# Side-chain changes in a minibinder designed against SepF

## The target and its site

The target was the cell division protein SepF from *Flavonifractor plautii*, possibly represented here by a single domain. Its binding site comprised several β-strands and the adjoining loops.

Target sequence: MPHDSNIITIYQSRAGKIFIQAPMREQQALDIASLIKEGHIVVLNLERCGSVESQKLLDFISGASYAREYKMNKIAVSTYLIAPPEVAIISLID

Starting minibinder, 63 residues: SIEEAIRRFKEKMSKVKGPKPQVVVVRDKEGNVHIFVFGEASEEVKELLEELLRELEEAIREQ

In silico complex, binder last:
């Protein structure tokens, strides 16, 4: 059974500016865009949103990302990495 | 090397019994490594993830 407590853990060589965002409503898009504006790496998880709100969030965040030359990559189910283009995905391990 | 570290991790993970988390490895522009883990990890899996982090850091530093 999918759980609202889906856990995302980060192991880092050095603590950094990575923010995990699991919005429930599209209105939280502005907070997420602010993190992008400030140069942070954002992991966006949409599992708590319905399909319509998810699409609205994705549309808004895609625009904010484009404006900052950020890349938006799907890295897991309902989960996106939003980061500067220099950030590279080395491996996806199931 | 990075490829060898990932291969060893996958090999060890294949021997772990039970459900396994999804793992994504990311490198930022400063050379820092971030390992994202989706789902719960047993103590055995946590030890493997910490080993992977150490091996990736070493491989990247040696480039």
């Amino acid at each position: 059974m999918p759980h609202d407590s889906n856990i995302i853990t980060i192991y880092q060589s050095r603590a950094g500016k990575i923010f995990i965002q699991a919005p429930m409503r599209e209105q939280q898009a502005l907070d997420i865009a602010s993190l992008i504006k400030e140069g942070h790496i954002v992991v966006l998880n949409l599992e708590r949103c319905g399909s319509v709100e998810s699409q609205k969030l994705l549309d808004f965040i895609s625009g904010a990302s484009y404006a900052r030359e950020y890349k938006m990559n799907k890295i897991a189910v309902s989960t996106y990495l939003i980061a500067p283009p220099e950030v590279a995905i080395i491996s996806l391990i199931d | 090397s990075i490829e060898e570290a990932i291969r060893r991790f996958k090999e060890k993970m294949s021997k772990v019994k039970g459900p396994k988390p999804q793992v994504v490895v990311v490198r930022d522009k400063e050379g820092n490594v971030h390992i994202f883990v989706f789902g719960e990890a047993s103590e055995e899996v946590k030890e493997l993830l910490e080993e992977l982090l150490r091996e990736l850091e070493e491989a990247i530093r040696e480039q």

All structures and outcomes described here came from computation, and no affinity was measured.

In the starting model, binder strand 1 paired with the target backbone between A88 and I93, and strand 2 paired between T9 and S13. Binder helix 1 touched target I93, while helix 2 lay against target Y11 to S13. Each round altered the incumbent, the best design so far, and changes were carried forward only when they improved the prediction.

## The paired strands and helix 2

In round 1, V24I and V37L were predicted to diminish binding. Binder V24 had touched target I75 and L92, and binder V37 had rested on target Y11. The larger side chains may have crowded the strands, but the variant could not be placed reliably enough to tell.

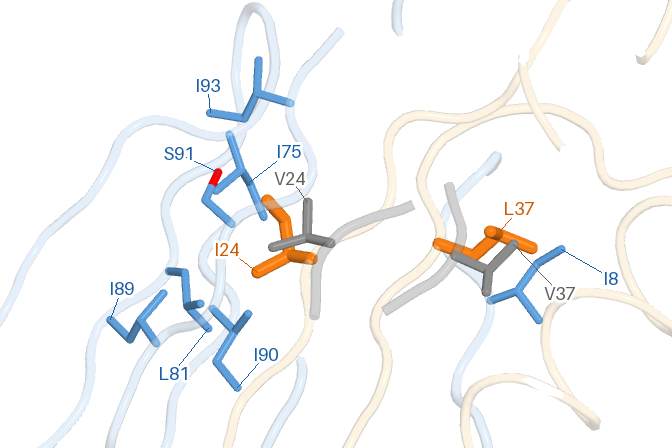
V24I and V37L near target I75, L81 and I89, with old side chains in gray, new ones in orange and target residues in blue. Each close-up shows one of several predicted models, with close polar atoms joined by dashes; the description keeps to bonds found in a majority of the models.

Round 2 combined R27F, I35Y and L53P, and predicted binding fell. The original residues had contacted target I90 and Y11 to S13, whereas the variant yielded no trustworthy complex. Proline lacks the backbone NH that a helix needs, so disruption of helix 2 was one plausible cause.

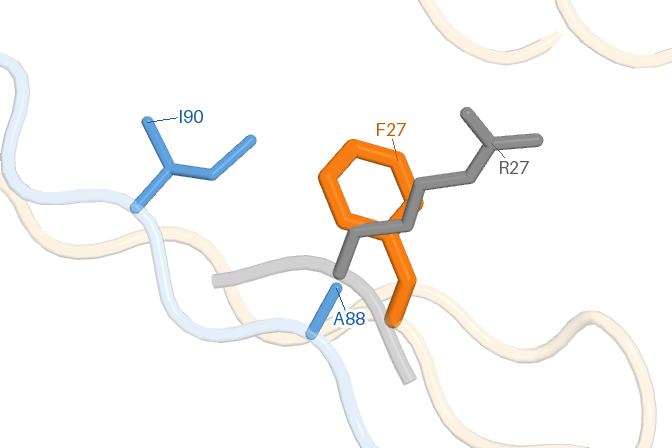
R27F beside target A88 and I90.

R27I and F38L, in round 3, were predicted to boost binding and were kept. Binder I27 retained the backbone hydrogen bond to target A88 but lost the contact with target I90. Binder L38 still met target I8 and I75, though no longer A76 or T79, and binder F9 and V23 shifted from target I93 to L92. These contacts did not clearly explain the gain.

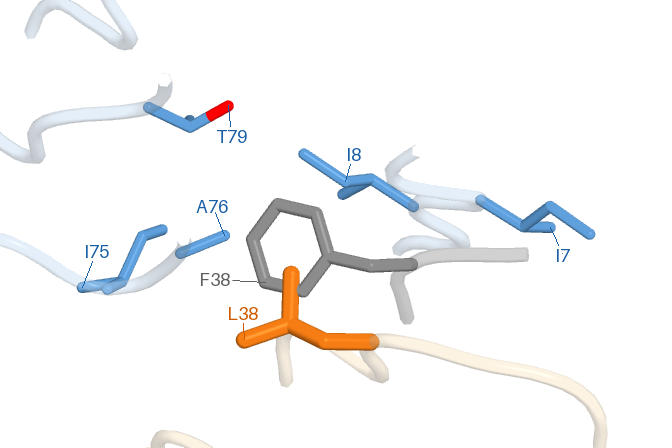
F38L among target I8, I75, A76 and T79.

Round 4 introduced I60V, which left predicted binding essentially unchanged and was not retained. Neither side chain at this helix 2 position made a persistent contact with SepF.

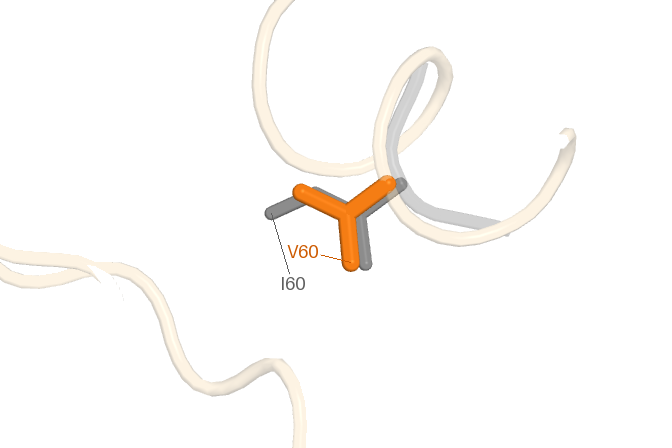
I60V, with no target residue near enough to be drawn.

## Around the target's Y11 to I18 segment

H34F, the only change in round 5, was predicted to boost binding greatly and entered the incumbent. The histidine on strand 2 had hydrogen-bonded to target Q12 and touched target I18. Phenylalanine gave up that bond but lay against target Q12, G16, K17, I18 and I41. Covering this partly hydrophobic patch with a nonpolar ring was apparently worth more than the polar interaction.

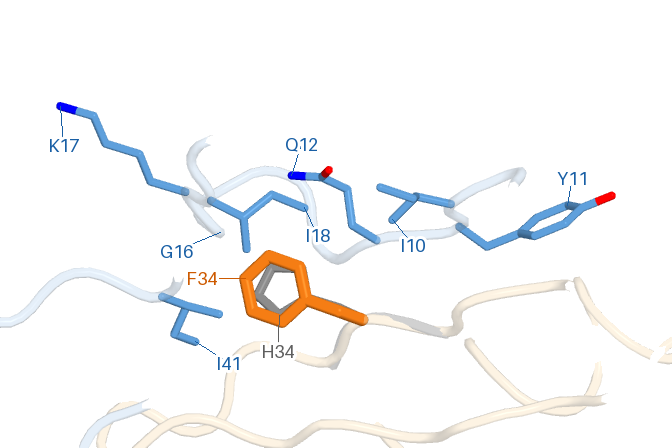
H34F among target Q12, G16, K17, I18 and I41.

In round 6, L53E with E57V diminished predicted binding. On helix 2, L53 had covered target Y11 and Q12, and binder E57 had hydrogen-bonded to target S13. Both replacements only grazed the target. Glutamate was probably a poor partner for the tyrosine ring, and valine's side chain could not form the hydrogen bond.

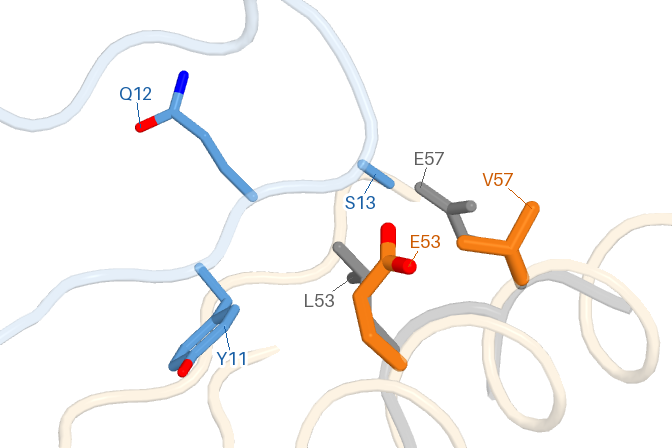
L53E and E57V opposite target Y11, Q12 and S13.

Round 7 paired V25Y with N32L and was predicted to diminish binding severely. Binder V25 on strand 1 had touched target L92, and binder N32 on strand 2 had met target S13 and G16. No dependable arrangement emerged for the variant, so crowding by the tyrosine remained a conjecture.

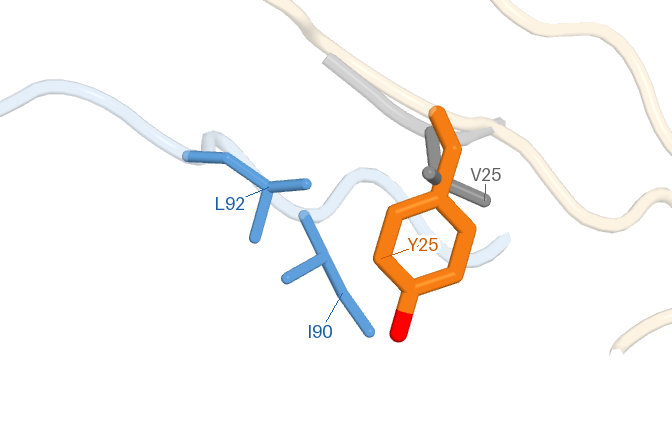
V25Y beside target I90 and L92.

F34Q and V37H followed in round 8, and predicted binding dropped steeply. Binder Q34 hydrogen-bonded to target Q12 and binder H37 to target Y11, but position 34 lost target G16, K17 and I41. The backbone bond from binder V33 to target S13 also disappeared. New polar bonds seemed unable to offset these losses.

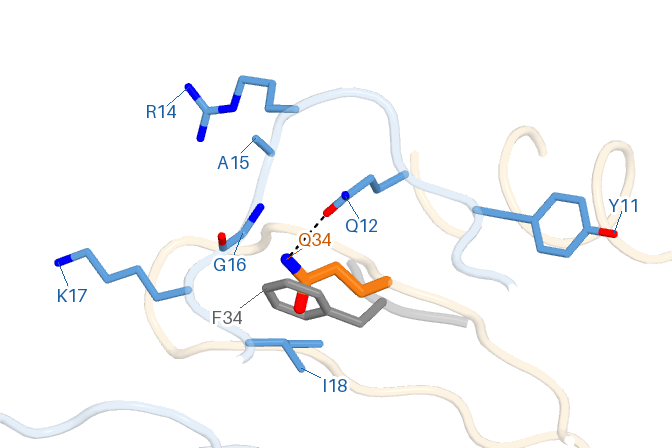
F34Q near target Q12, G16, K17 and I18.

For V24Y and F34T, in round 9, the prediction was diminished binding. Binder Y24 reached target I75 and S91, where valine had made only marginal contacts. Binder T34, however, kept just target Q12 and I18, again suggesting that a small polar residue covered this patch inadequately.

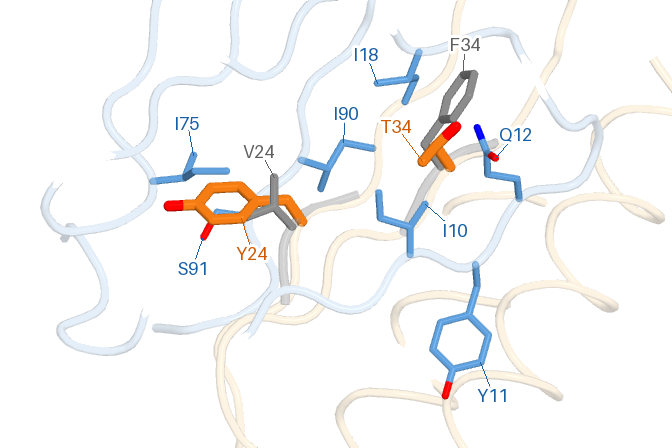
F34T and V24Y with target Q12, I18, I75 and S91.

Round 10 brought Q22N and L53F, which were predicted to boost binding and were adopted. Binder N22 on strand 1 still touched target I93, and binder F53 still met target Y11 and Q12, while binder I35 gained contact with that tyrosine. An aromatic ring may have fitted it better than leucine, although neither change was tested alone.

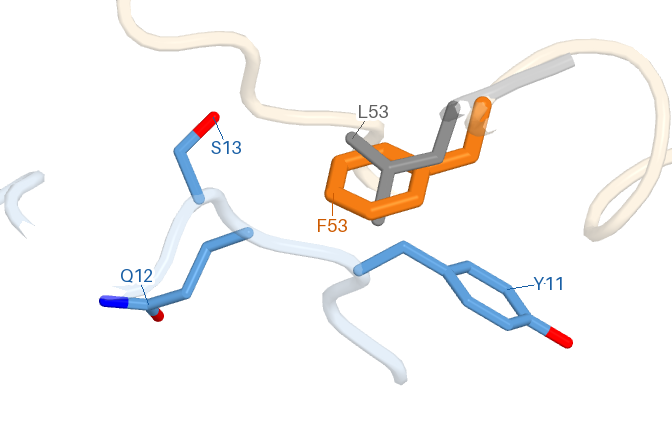
L53F facing target Y11, Q12 and S13.

In round 11, I27S and F53S were predicted to diminish binding sharply. Binder S27 preserved the backbone bond to target A88, but binder S53 lost the packing against target Y11 and Q12 and merely brushed target S13. Removal of the ring was therefore the likelier cause.

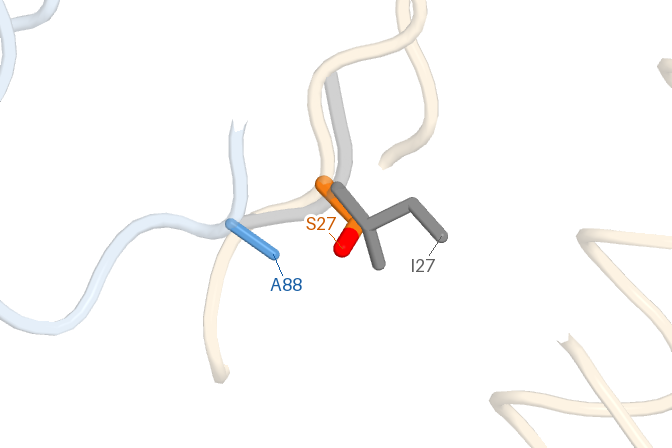
I27S next to target A88.

A large loss of predicted binding followed N22Q, F34H and F53Q in round 12 (two of them reversions). Binder H34 held only target I18, and both glutamines made little more than glancing contacts. The result agreed with round 5, though the three changes could have shared the cost.

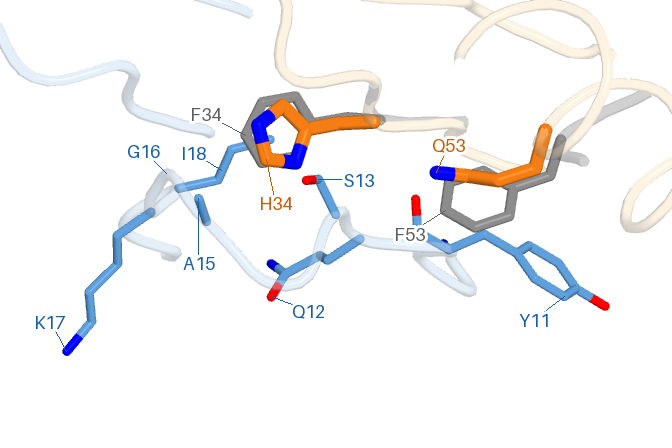
F34H and F53Q with target Y11, Q12, G16 and I18.

## Strand 2 and the neighboring hydrophobic surface

K29S and F36Y, in round 13, strongly diminished predicted binding. Binder loop position 29 stayed against target E86 but lost a positive charge that may have complemented it. On strand 2, Y36 kept target I10, I18 and V43 while losing target L81. Placing a hydroxyl among these nonpolar side chains may also have been costly.

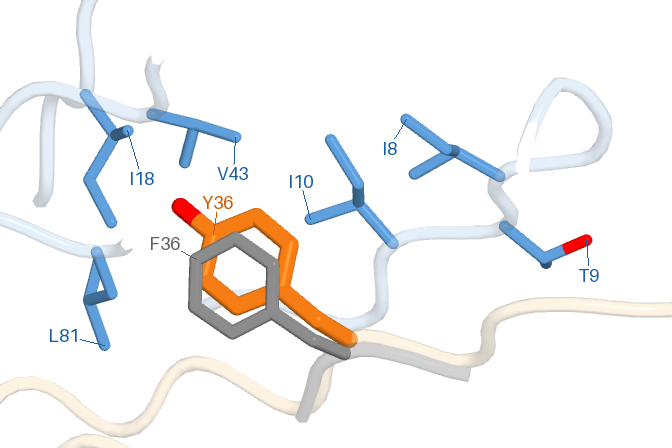
F36Y among target I10, I18, V43 and L81.

Round 14 combined I6V, F36V and L52F, which were predicted to boost binding and were carried forward. Binder V6 on helix 1 lost contact with target I90, and binder V36 only skimmed the hydrophobic surface. On helix 2, however, F52 settled against target L92, which leucine had scarcely reached. Binder F34 gained target I10, binder V26 gained target L81, and binder N22 hydrogen-bonded to the backbone of target I75. Neighbors may thus have taken over surface vacated at position 36, but no single change could be credited.

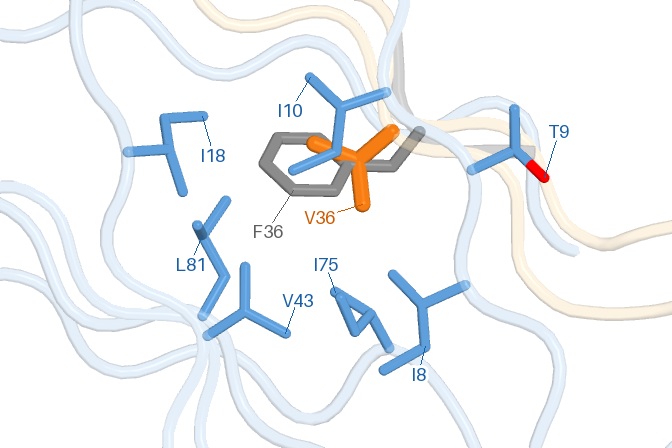
F36V near target I10, I18, V43 and L81.

In round 15, F34N and L38S were predicted to diminish binding. Binder N34 retained only target Q12 and I18. Binder S38 exchanged packing against target I8, I75 and A76 for a hydrogen bond to target N6. Both presumably left nonpolar surface less well covered.

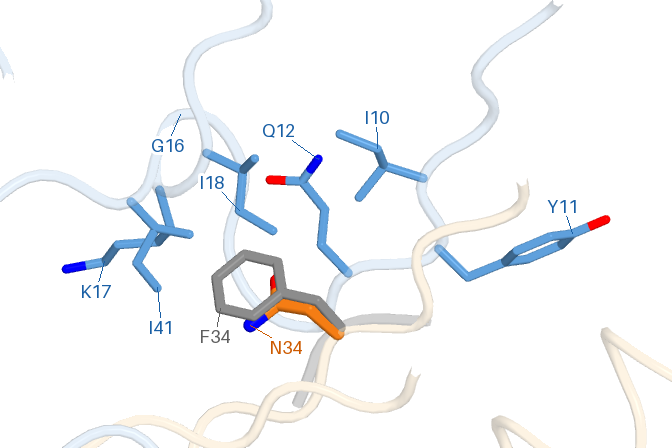
F34N near target I10, Q12, G16, K17 and I18.

With V37L and F53N in round 16, predicted binding declined greatly. Binder L37 kept its backbone bond and packing with target T9, but binder positions 35, 37 and 53 all stopped packing against target Y11. Uncovering this tyrosine was a likely explanation.

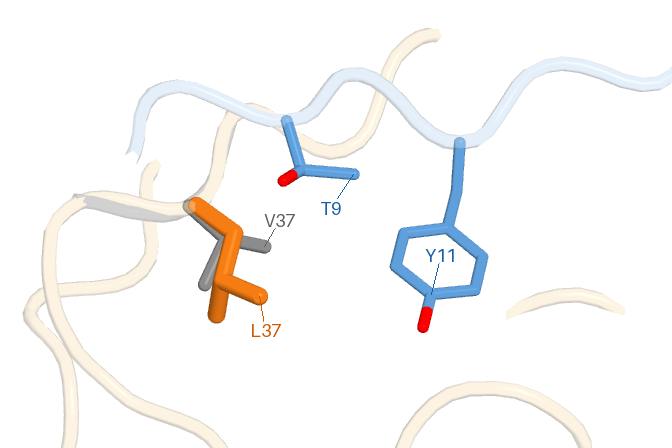
V37L beside target T9 and Y11.

Round 17 tested V33W, which was predicted to diminish binding. On strand 2, tryptophan lay against target Y11, Q12 and S13, which valine had hardly touched, and backbone bonding to target S13 returned. Yet binder V25, I35 and V37 lost packing with target I90, Y11 and T9, respectively. The bulky ring may have improved its local fit at the expense of both strands.

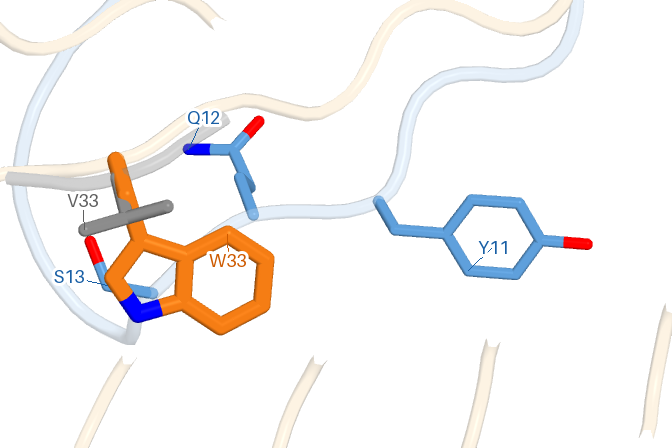
V33W alongside target Y11, Q12 and S13.

## The interface as a whole

The best design was the incumbent from round 14, carrying I6V, Q22N, R27I, H34F, F36V, F38L, L52F and L53F. It was predicted to bind far better than the starting design, and its interface was modelled with confidence.

Final sequence: SIEEAVRRFKEKMSKVKGPKPNVVVVIDKEGNVFIVVLGEASEEVKELLEEFFRELEEAIREQ

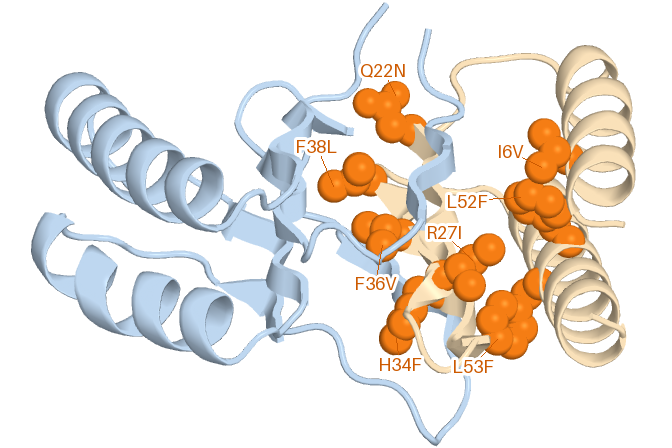
The final complex, with SepF in pale blue, the binder in pale orange and side chains that differ from the start as orange spheres.

The predictions favored a binder whose two strands paired with the target backbone along I7 to Y11 and A88 to L92, reinforced by nonpolar packing. The clearest preference, isolated by a single change, was for phenylalanine at binder position 34, against target I10, Q12 and G16 to I18. Combined changes supported binder F53 and V37 around target Y11, binder F52 on target L92, and binder L38 against target I8, I75 and A76. Binder position 36 accommodated the small, nonpolar valine.

The predictions disfavored designs with polar residues at binder positions 34, 38 or 53, even where new hydrogen bonds formed, and with tryptophan at 33. More tentatively, they argued against enlarging the binder's valines at 24, 25 and 37, putting proline in helix 2, and combining tyrosine at 36 with the loss of lysine at 29.